# Side-chain replacements in a minibinder for a DYW domain-containing protein

The target was a DYW domain-containing protein from Pentapetalae.

Target sequence: MMKKTGVCKNRGKSWVEFKGVIHRFKAGDRSHPETEAIYKVLEGLIQRIKLEGFTPVTELVLMDVSEEEKEENLNCHSEKLALAYGLLKTSPGTDIRVSKNLRICHDCHCWIKLVSRVLGRVIIVRDQIRFHQFEDGLCSCGDYW

Starting binder: RELSREELRAEFRRLVAEAERRGLSAAEFRRVVEEFFREHMAEFNRLMEEFDDEDEESMRAMREENRLWFDMVEEAMRKLKELRRREAQ

In silico complex, binder last:
Amino acid sequence: MMKKTGVCKNRGKSWVEFKGVIHRFKAGDRSHPETEAIYKVLEGLIQRIKLEGFTPVTELVLMDVSEEEKEENLNCHSEKLALAYGLLKTSPGTDIRVSKNLRICHDCHCWIKLVSRVLGRVIIVRDQIRFHQFEDGLCSCGDYW
Amino acid sequence: RELSREELRAEFRRLVAEAERRGLSAAEFRRVVEEFFREHMAEFNRLMEEFDDEDEESMRAMREENRLWFDMVEEAMRKLKELRRREAQ
């Protein structure tokens, strides 16, 4: 039991491990010592993905919801921050491993697919339900998530 | 029933070896591996729910679990890539 308490106990959090250290991110997190570099990478990725034709659909139409839903919107960014840190710290040819405590949202799933193609990187995301490997614009889940 | 990390890893390796022996296609292998992960994910998710990122012992446990699971996933994905390559020939 029960779901209403789940809102109190869980905000979207994502983790990456680099050189034996786990780095945690929540939505909108600016507490990391390298936060400026992380956001620079993230903003650069957002622009590159936009050039590939990506449009953040859910973020544009969720305005019919409360401030609590705005917080849920922010939770969709934790895996993007974790991914940006992974890109900042790892060399090309190294897979990026991201863990998330909630199910990855549709927007982030599509976004990460494109990141994998644009950068030629393999990205593996473990979410609440399953593992997703993103490579060359495709996900191992066959988009059945 | 819960398996130890070593038992889970060994079971996964047997799964991959069996798939190779049976000559599964890439699609069949993916389905078998997804079912294996789904079958064992509930136990891992309970650890994720109990995870305390302010506790060093909890951080250590999470690191060990992530390494185990990501290692298995990467092995599966390498096998899938190999199978896809063979099928393209």

All structures and binding changes described here were predicted by computer, not measured.

## Round 1: Met41 to Glu

Binder Met41, in helix 3, lay against the target's loop residues Ile129 and Arg130. With Glu there, the modelled interaction became much weaker than in the starting design, which remained the reference for comparison. The variant could not be placed reliably. A carboxylate probably made a poor substitute for a greasy side chain beside isoleucine, even with an arginine nearby.

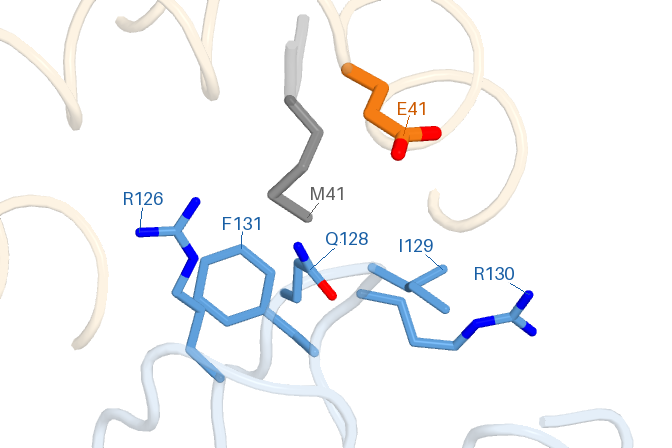
Met41 to Glu laid onto the earlier pose, with the old side chain gray, the new one orange, and target residues, including Ile129 and Arg130, blue. Throughout, dashed lines are the polar contacts of just the one model drawn; some don't hold up in repeat predictions, and the text doesn't count them.

## Round 2: Phe70 to Leu and Asp71 to Glu

In binder helix 4, Phe70 covered the target's strand residues Arg97, Val98, Ile124 and Arg126, while Asp71 formed a salt bridge with Arg97. Predicted binding fell sharply, and the pair was discarded. No dependable pose emerged. Either the missing ring or the longer acid could have been responsible.

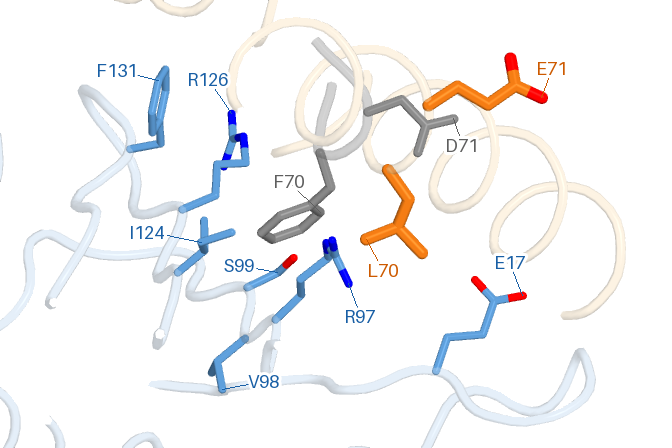
Phe70 to Leu and Asp71 to Glu near target Arg97, Ile124 and Arg126.

## Round 3: Phe44 to Tyr

Phe44, in binder helix 3, rested against target Arg126. Adding a hydroxyl left predicted binding essentially unchanged, so the reference stood. Tyr kept the contact, presumably because its ring could lie against arginine in the same way. Elsewhere, binder Arg67 lost its salt bridge to target Glu17.

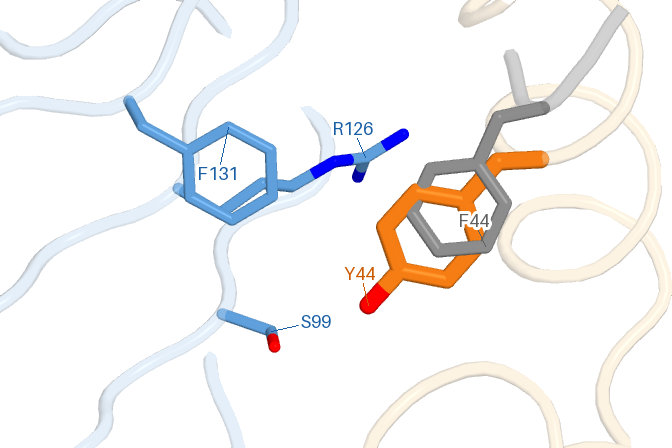
Phe44 to Tyr beside target Ser99, Arg126 and Phe131.

## Round 4: Asp53 to Glu and Asn66 to Lys

The binder's loop residue Asp53 paired with target Arg24, and Asn66 in helix 4 hydrogen-bonded to target Ser99. The modelled interaction weakened, and neither replacement was kept. The pose was too uncertain to interpret. Longer side chains may have overshot their partners, but their effects could not be separated.

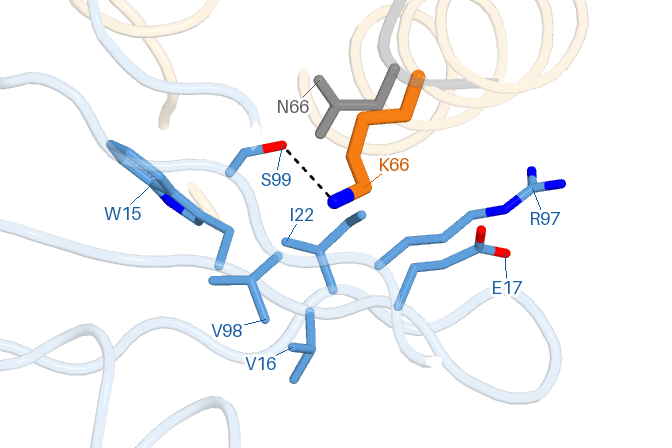
Asn66 to Lys near target Trp15, Glu17 and Ser99.

## Round 5: Asp53 to Asn and Phe70 to Tyr

These replacements altered the binder's salt bridge to target Arg24 and its ring over target Arg97, Val98, Ile124 and Arg126. Predicted binding held about level, and the reference was retained. Asn53 only grazed Arg24, and Tyr70 kept just Arg97, while binder Arg30 and Val33 gained contacts with target Ser140 and Phe131, respectively. Gains may have offset losses, and the Asp53 charge appeared dispensable here.

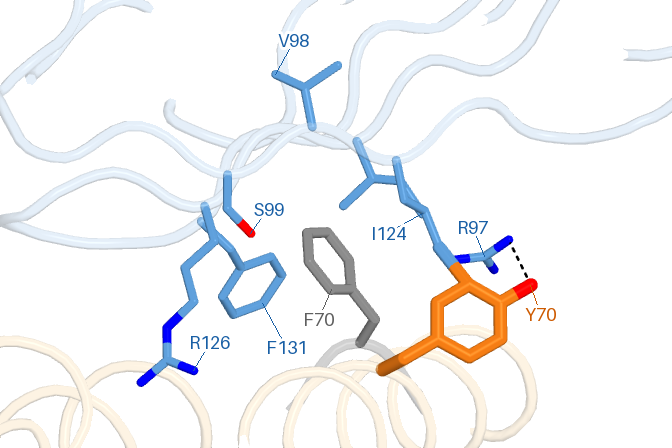
Phe70 to Tyr near target Arg97, Ile124 and Arg126.

## Round 6: Phe29 to Arg

Phe29, in binder helix 2, had no persistent contact with the target. Its replacement made the modelled interaction much stronger, and this variant became the reference. Arg29 had no persistent contact either, although binder Met62 now reached target Trp15. The contacts did not explain so large a gain; a change in how the helices settled was one possibility.

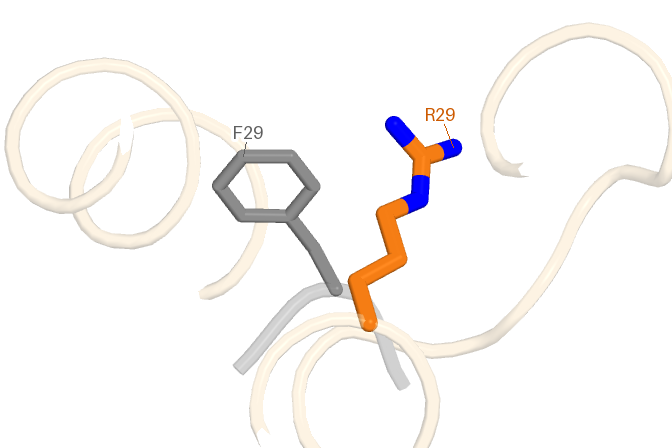
Phe29 to Arg, with no target residue close enough to draw.

## Round 7: Phe51 to Trp and Asn66 to Thr

In the new reference, binder loop residue Phe51 nestled against target Trp15, Ile22 and Arg24, its backbone hydrogen-bonding to Arg24. Binder Asn66 bonded to target Ser99. Predicted binding was far weaker with the replacements, which were dropped.

Trp51 kept the same neighbors but lost the backbone bond, and Thr66 bonded to target Trp15 instead. Binder Met48, Met59 and Arg63 also lost contacts. The bulkier ring, the shorter polar group or both may have disturbed the fit.

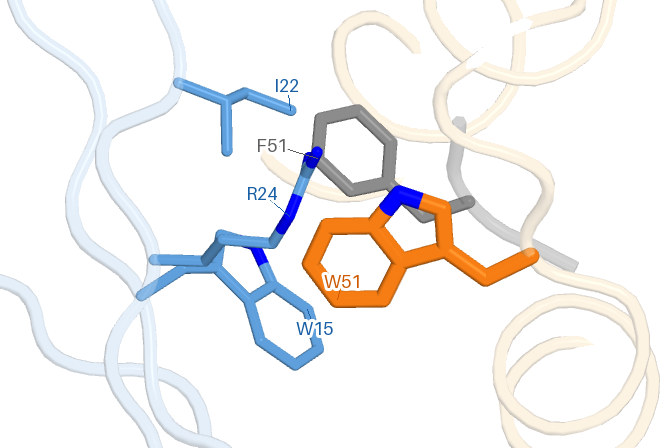
Phe51 to Trp beside target Trp15, Ile22 and Arg24.

## Round 8: Glu34 to Ile and Asn45 to Ile

Binder Glu34, in helix 2, brushed target Arg130 and Cys141, while Asn45, in helix 3, lightly touched target Gln128. The modelled interaction became much weaker, leaving the reference in place. Ile34 found no lasting partner, and Ile45 leaned against Gln128. Nonpolar side chains perhaps suited these polar surroundings poorly, though neither was tested alone.

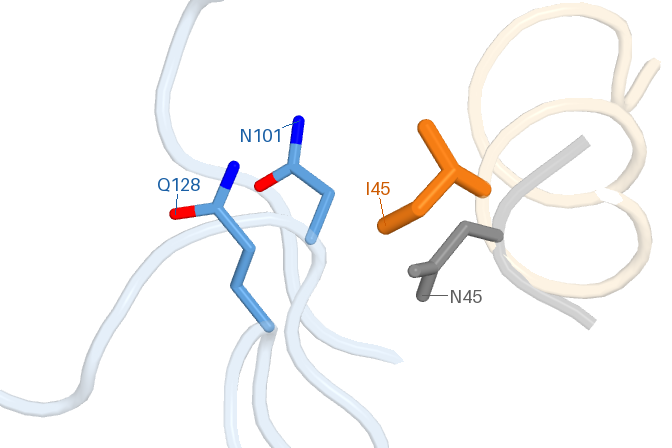
Asn45 to Ile near target Asn101 and Gln128.

## Round 9: Phe70 to Leu

Binder Phe70 now spanned target Arg97, Val98, Ile124, Arg126 and Phe131. Leu alone greatly weakened predicted binding and was rejected. As in round 2, the binder had no reliable placement. Since Tyr had been tolerated in round 5, this broad patch seemed to need a flat aromatic ring, beyond simple hydrophobicity.

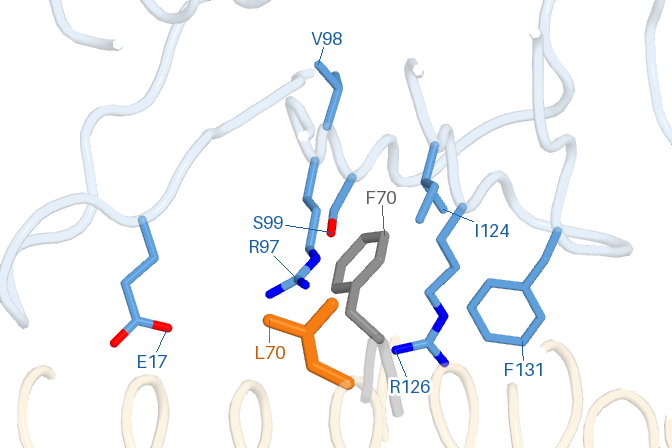
Phe70 to Leu near target Arg97, Ile124, Arg126 and Phe131.

## Round 10: Met62 to Gln

Met62, in binder helix 4, contacted the target's strand residues Trp15 and Ile22. Gln produced a much weaker modelled interaction and was not kept. It retained Ile22 but lost Trp15, and binder Met59 lost target Val21. Although similar in length to methionine, glutamine was probably too polar for this hydrophobic surface.

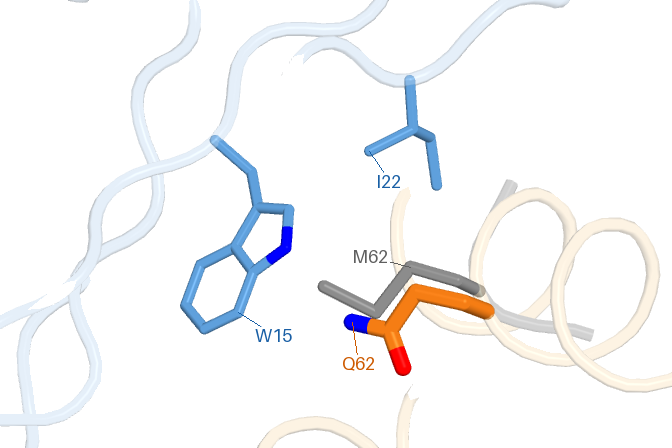
Met62 to Gln beside target Trp15 and Ile22.

## Round 11: Asp53 to Phe

This replacement removed the binder loop's salt bridge to target Arg24. Predicted binding dropped steeply, and Asp53 stayed. Phe53 lay against Arg24, but the pose shifted, separating binder Phe37, Met48 and Phe51 from target Phe131, Lys100 and Trp15, respectively. Given the earlier tolerance of Asn, the bulky hydrophobic ring was a likelier cause than the missing charge.

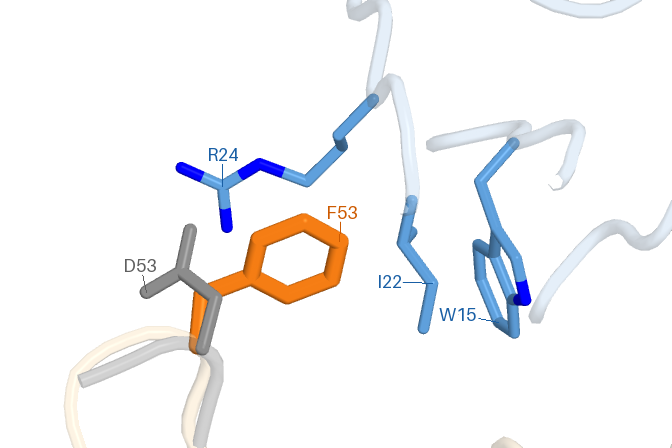
Asp53 to Phe near target Trp15, Ile22 and Arg24, with the old binder laid onto the new pose.

## Round 12: Met62 to Lys and Phe70 to Met

Binder Met62 covered target Trp15 and Ile22, and binder Phe70 covered the patch around target Ile124. The modelled interaction was far weaker, and both replacements were abandoned. No trustworthy pose remained. Charge on a hydrophobic surface and loss of the ring were both plausible causes, consistent with rounds 9 and 10.

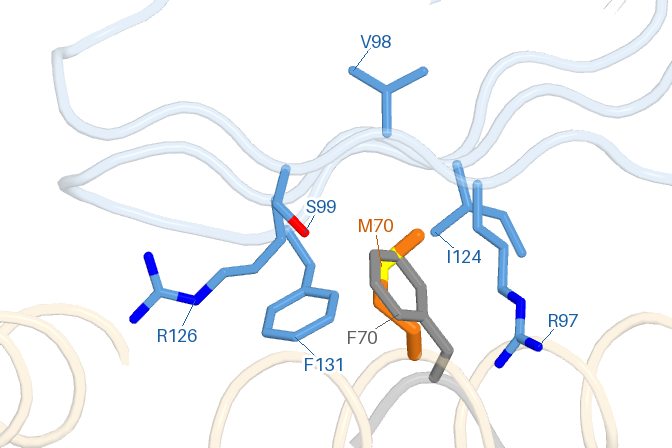
Phe70 to Met near target Arg97, Ile124, Arg126 and Phe131.

## Round 13: Phe44 to Tyr

In the current reference, binder Phe44 touched target Ser99 as well as Arg126. This time Tyr weakened predicted binding, so Phe was retained. Tyr44 exchanged Ser99 for target Phe131, and binder Phe51 lost its hold on target Arg24, including the backbone bond. A hydroxyl that was harmless in round 3 apparently fitted less well once Arg29 was present.

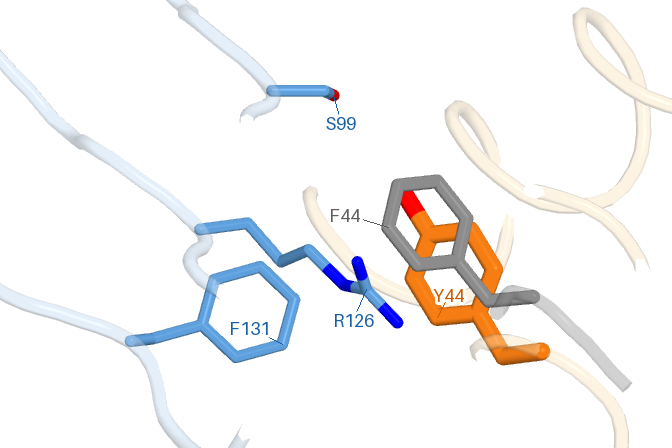
Phe44 to Tyr among target Ser99, Arg126 and Phe131.

## Round 14: Arg38 to Gln and Met59 to Gln

Arg38, in binder helix 2, lacked a stable partner and in the starting design had sat near the like-charged target Arg130. Met59, in binder helix 4, touched target Val21 and Ile22. Together the replacements strengthened the modelled interaction, giving a new reference.

Gln38 hydrogen-bonded to the backbone of target Ile129, and Gln59 to that of Ile22, against which it still rested. Binder Phe37 gained contacts with target Arg126, Ile129 and Arg130. Neutral amides likely suited these accessible backbone groups, though neither replacement could be credited alone.

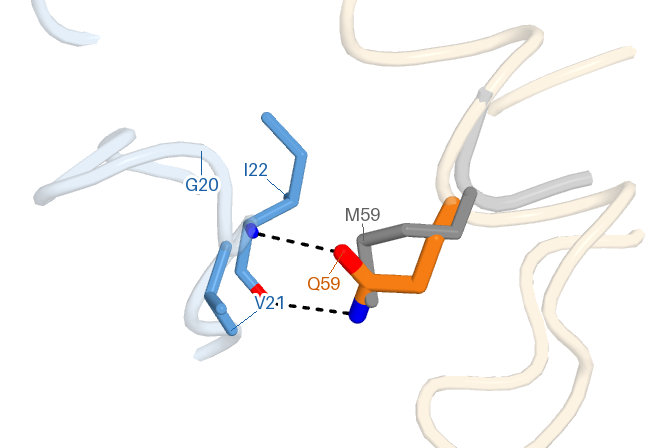
Met59 to Gln beside target Gly20, Val21 and Ile22.

## Round 15: Phe37 to Tyr and Arg67 to Tyr

Phe37, in binder helix 2, lay against target Arg126, Ile129, Arg130 and Phe131. Arg67, in binder helix 4, formed a salt bridge with target Glu17. Predicted binding was stronger with both tyrosines, and the variant became the reference.

Tyr37 preserved the ring's contacts and added hydrogen bonds to target Arg126 and the Asp127 backbone. Tyr67 lay against Glu17 and hydrogen-bonded to it. Binder Asn45 gained a bond to target Gln128, while binder Asp53 lost its salt bridge. Combining a ring with a hydrogen-bonding group probably helped at one or both sites.

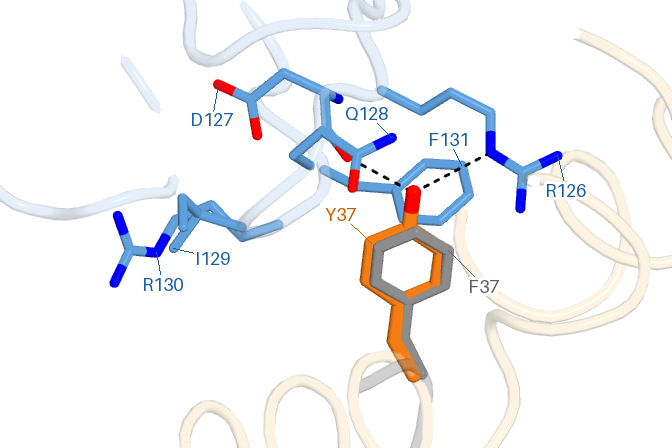
Phe37 to Tyr beside target Arg126, Asp127, Ile129, Arg130 and Phe131.

## Round 16: Tyr67 to Arg and Val73 to Ala

In binder helix 4, Tyr67 bonded to target Glu17, and Val73 touched target Phe131. The modelled interaction scarcely changed, and the reference stood. Arg67 restored the salt bridge, and Ala73 still reached Phe131. Either partner thus seemed adequate for Glu17, hinting that Tyr37 had mattered more in round 15, although Ala73 complicated the comparison.

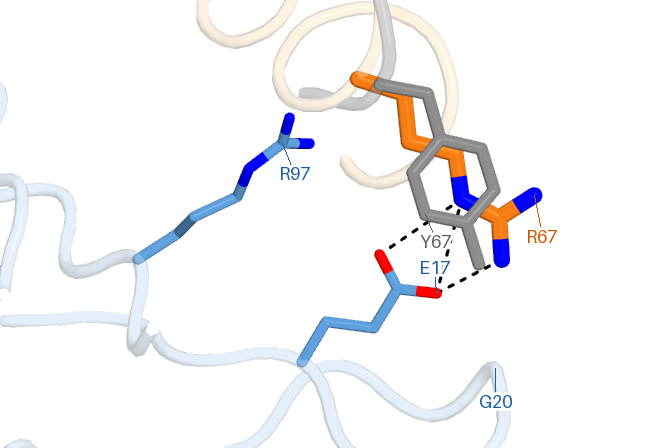
Tyr67 to Arg near target Glu17, Gly20 and Arg97.

## Round 17: Tyr37 to Leu and Asn45 to Asp

Binder Tyr37 engaged the target stretch from Arg126 to Phe131, and binder Asn45 hydrogen-bonded to target Gln128. Predicted binding weakened, and the pair was set aside. Leu37 kept only Phe131. Asp45 formed a salt bridge with target Arg126, but binder Glu65 lost its own bridge to that residue. The new ion pair may merely have displaced another, leaving the loss of tyrosine's contacts uncompensated.

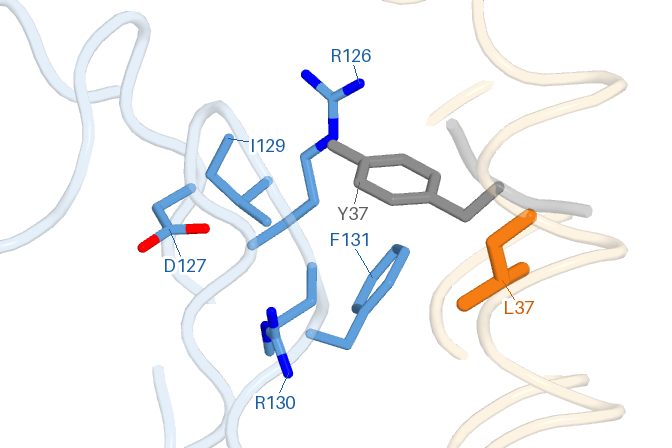
Tyr37 to Leu near target Arg126, Asp127, Ile129, Arg130 and Phe131.

## The final design

The best design came from round 15 and carried Phe29 to Arg, Phe37 to Tyr, Arg38 to Gln, Met59 to Gln and Arg67 to Tyr. Its interface was modelled with confidence, and its predicted binding was much stronger than the starting binder's.

Final binder: RELSREELRAEFRRLVAEAERRGLSAAERRRVVEEFYQEHMAEFNRLMEEFDDEDEESQRAMREENYLWFDMVEEAMRKLKELRRREAQ

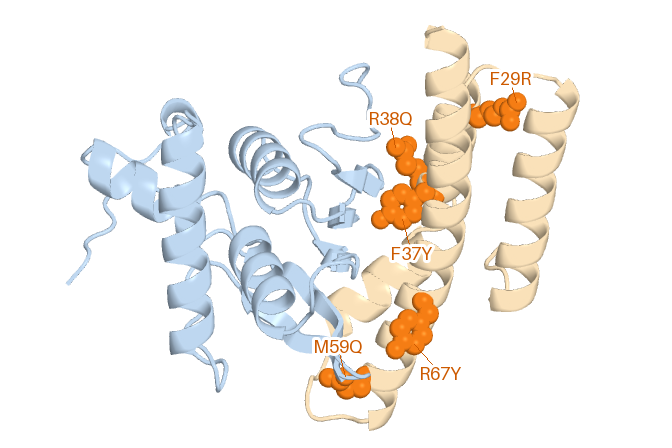
The final complex, with the target pale blue, the binder pale orange, and side chains that differ from the start as orange spheres.

## What the target wanted from a binder

The predictions favored nonpolar side chains over the target's strands: an aromatic ring at binder position 70 across Arg97, Ile124, Arg126 and Phe131, and binder Met62 and Phe51 against Trp15 and Ile22. They also favored binder Met41 and Phe44 near target Arg126 and the loop following it.

Around these contacts, they favored hydrogen-bonding groups on the binder: Tyr37 toward that same loop, Gln38 and Gln59 toward target backbone, and Tyr or Arg at 67 toward target Glu17. These preferences came from paired replacements, as did the case for keeping binder Asn45 and Asn66. Binder Arg29 gave a large predicted gain without any lasting target contact.

The changes to avoid, according to the predictions, were losing the ring at binder position 70, making 62 polar, placing an acid at 41 and putting a bulky hydrophobic group at 53.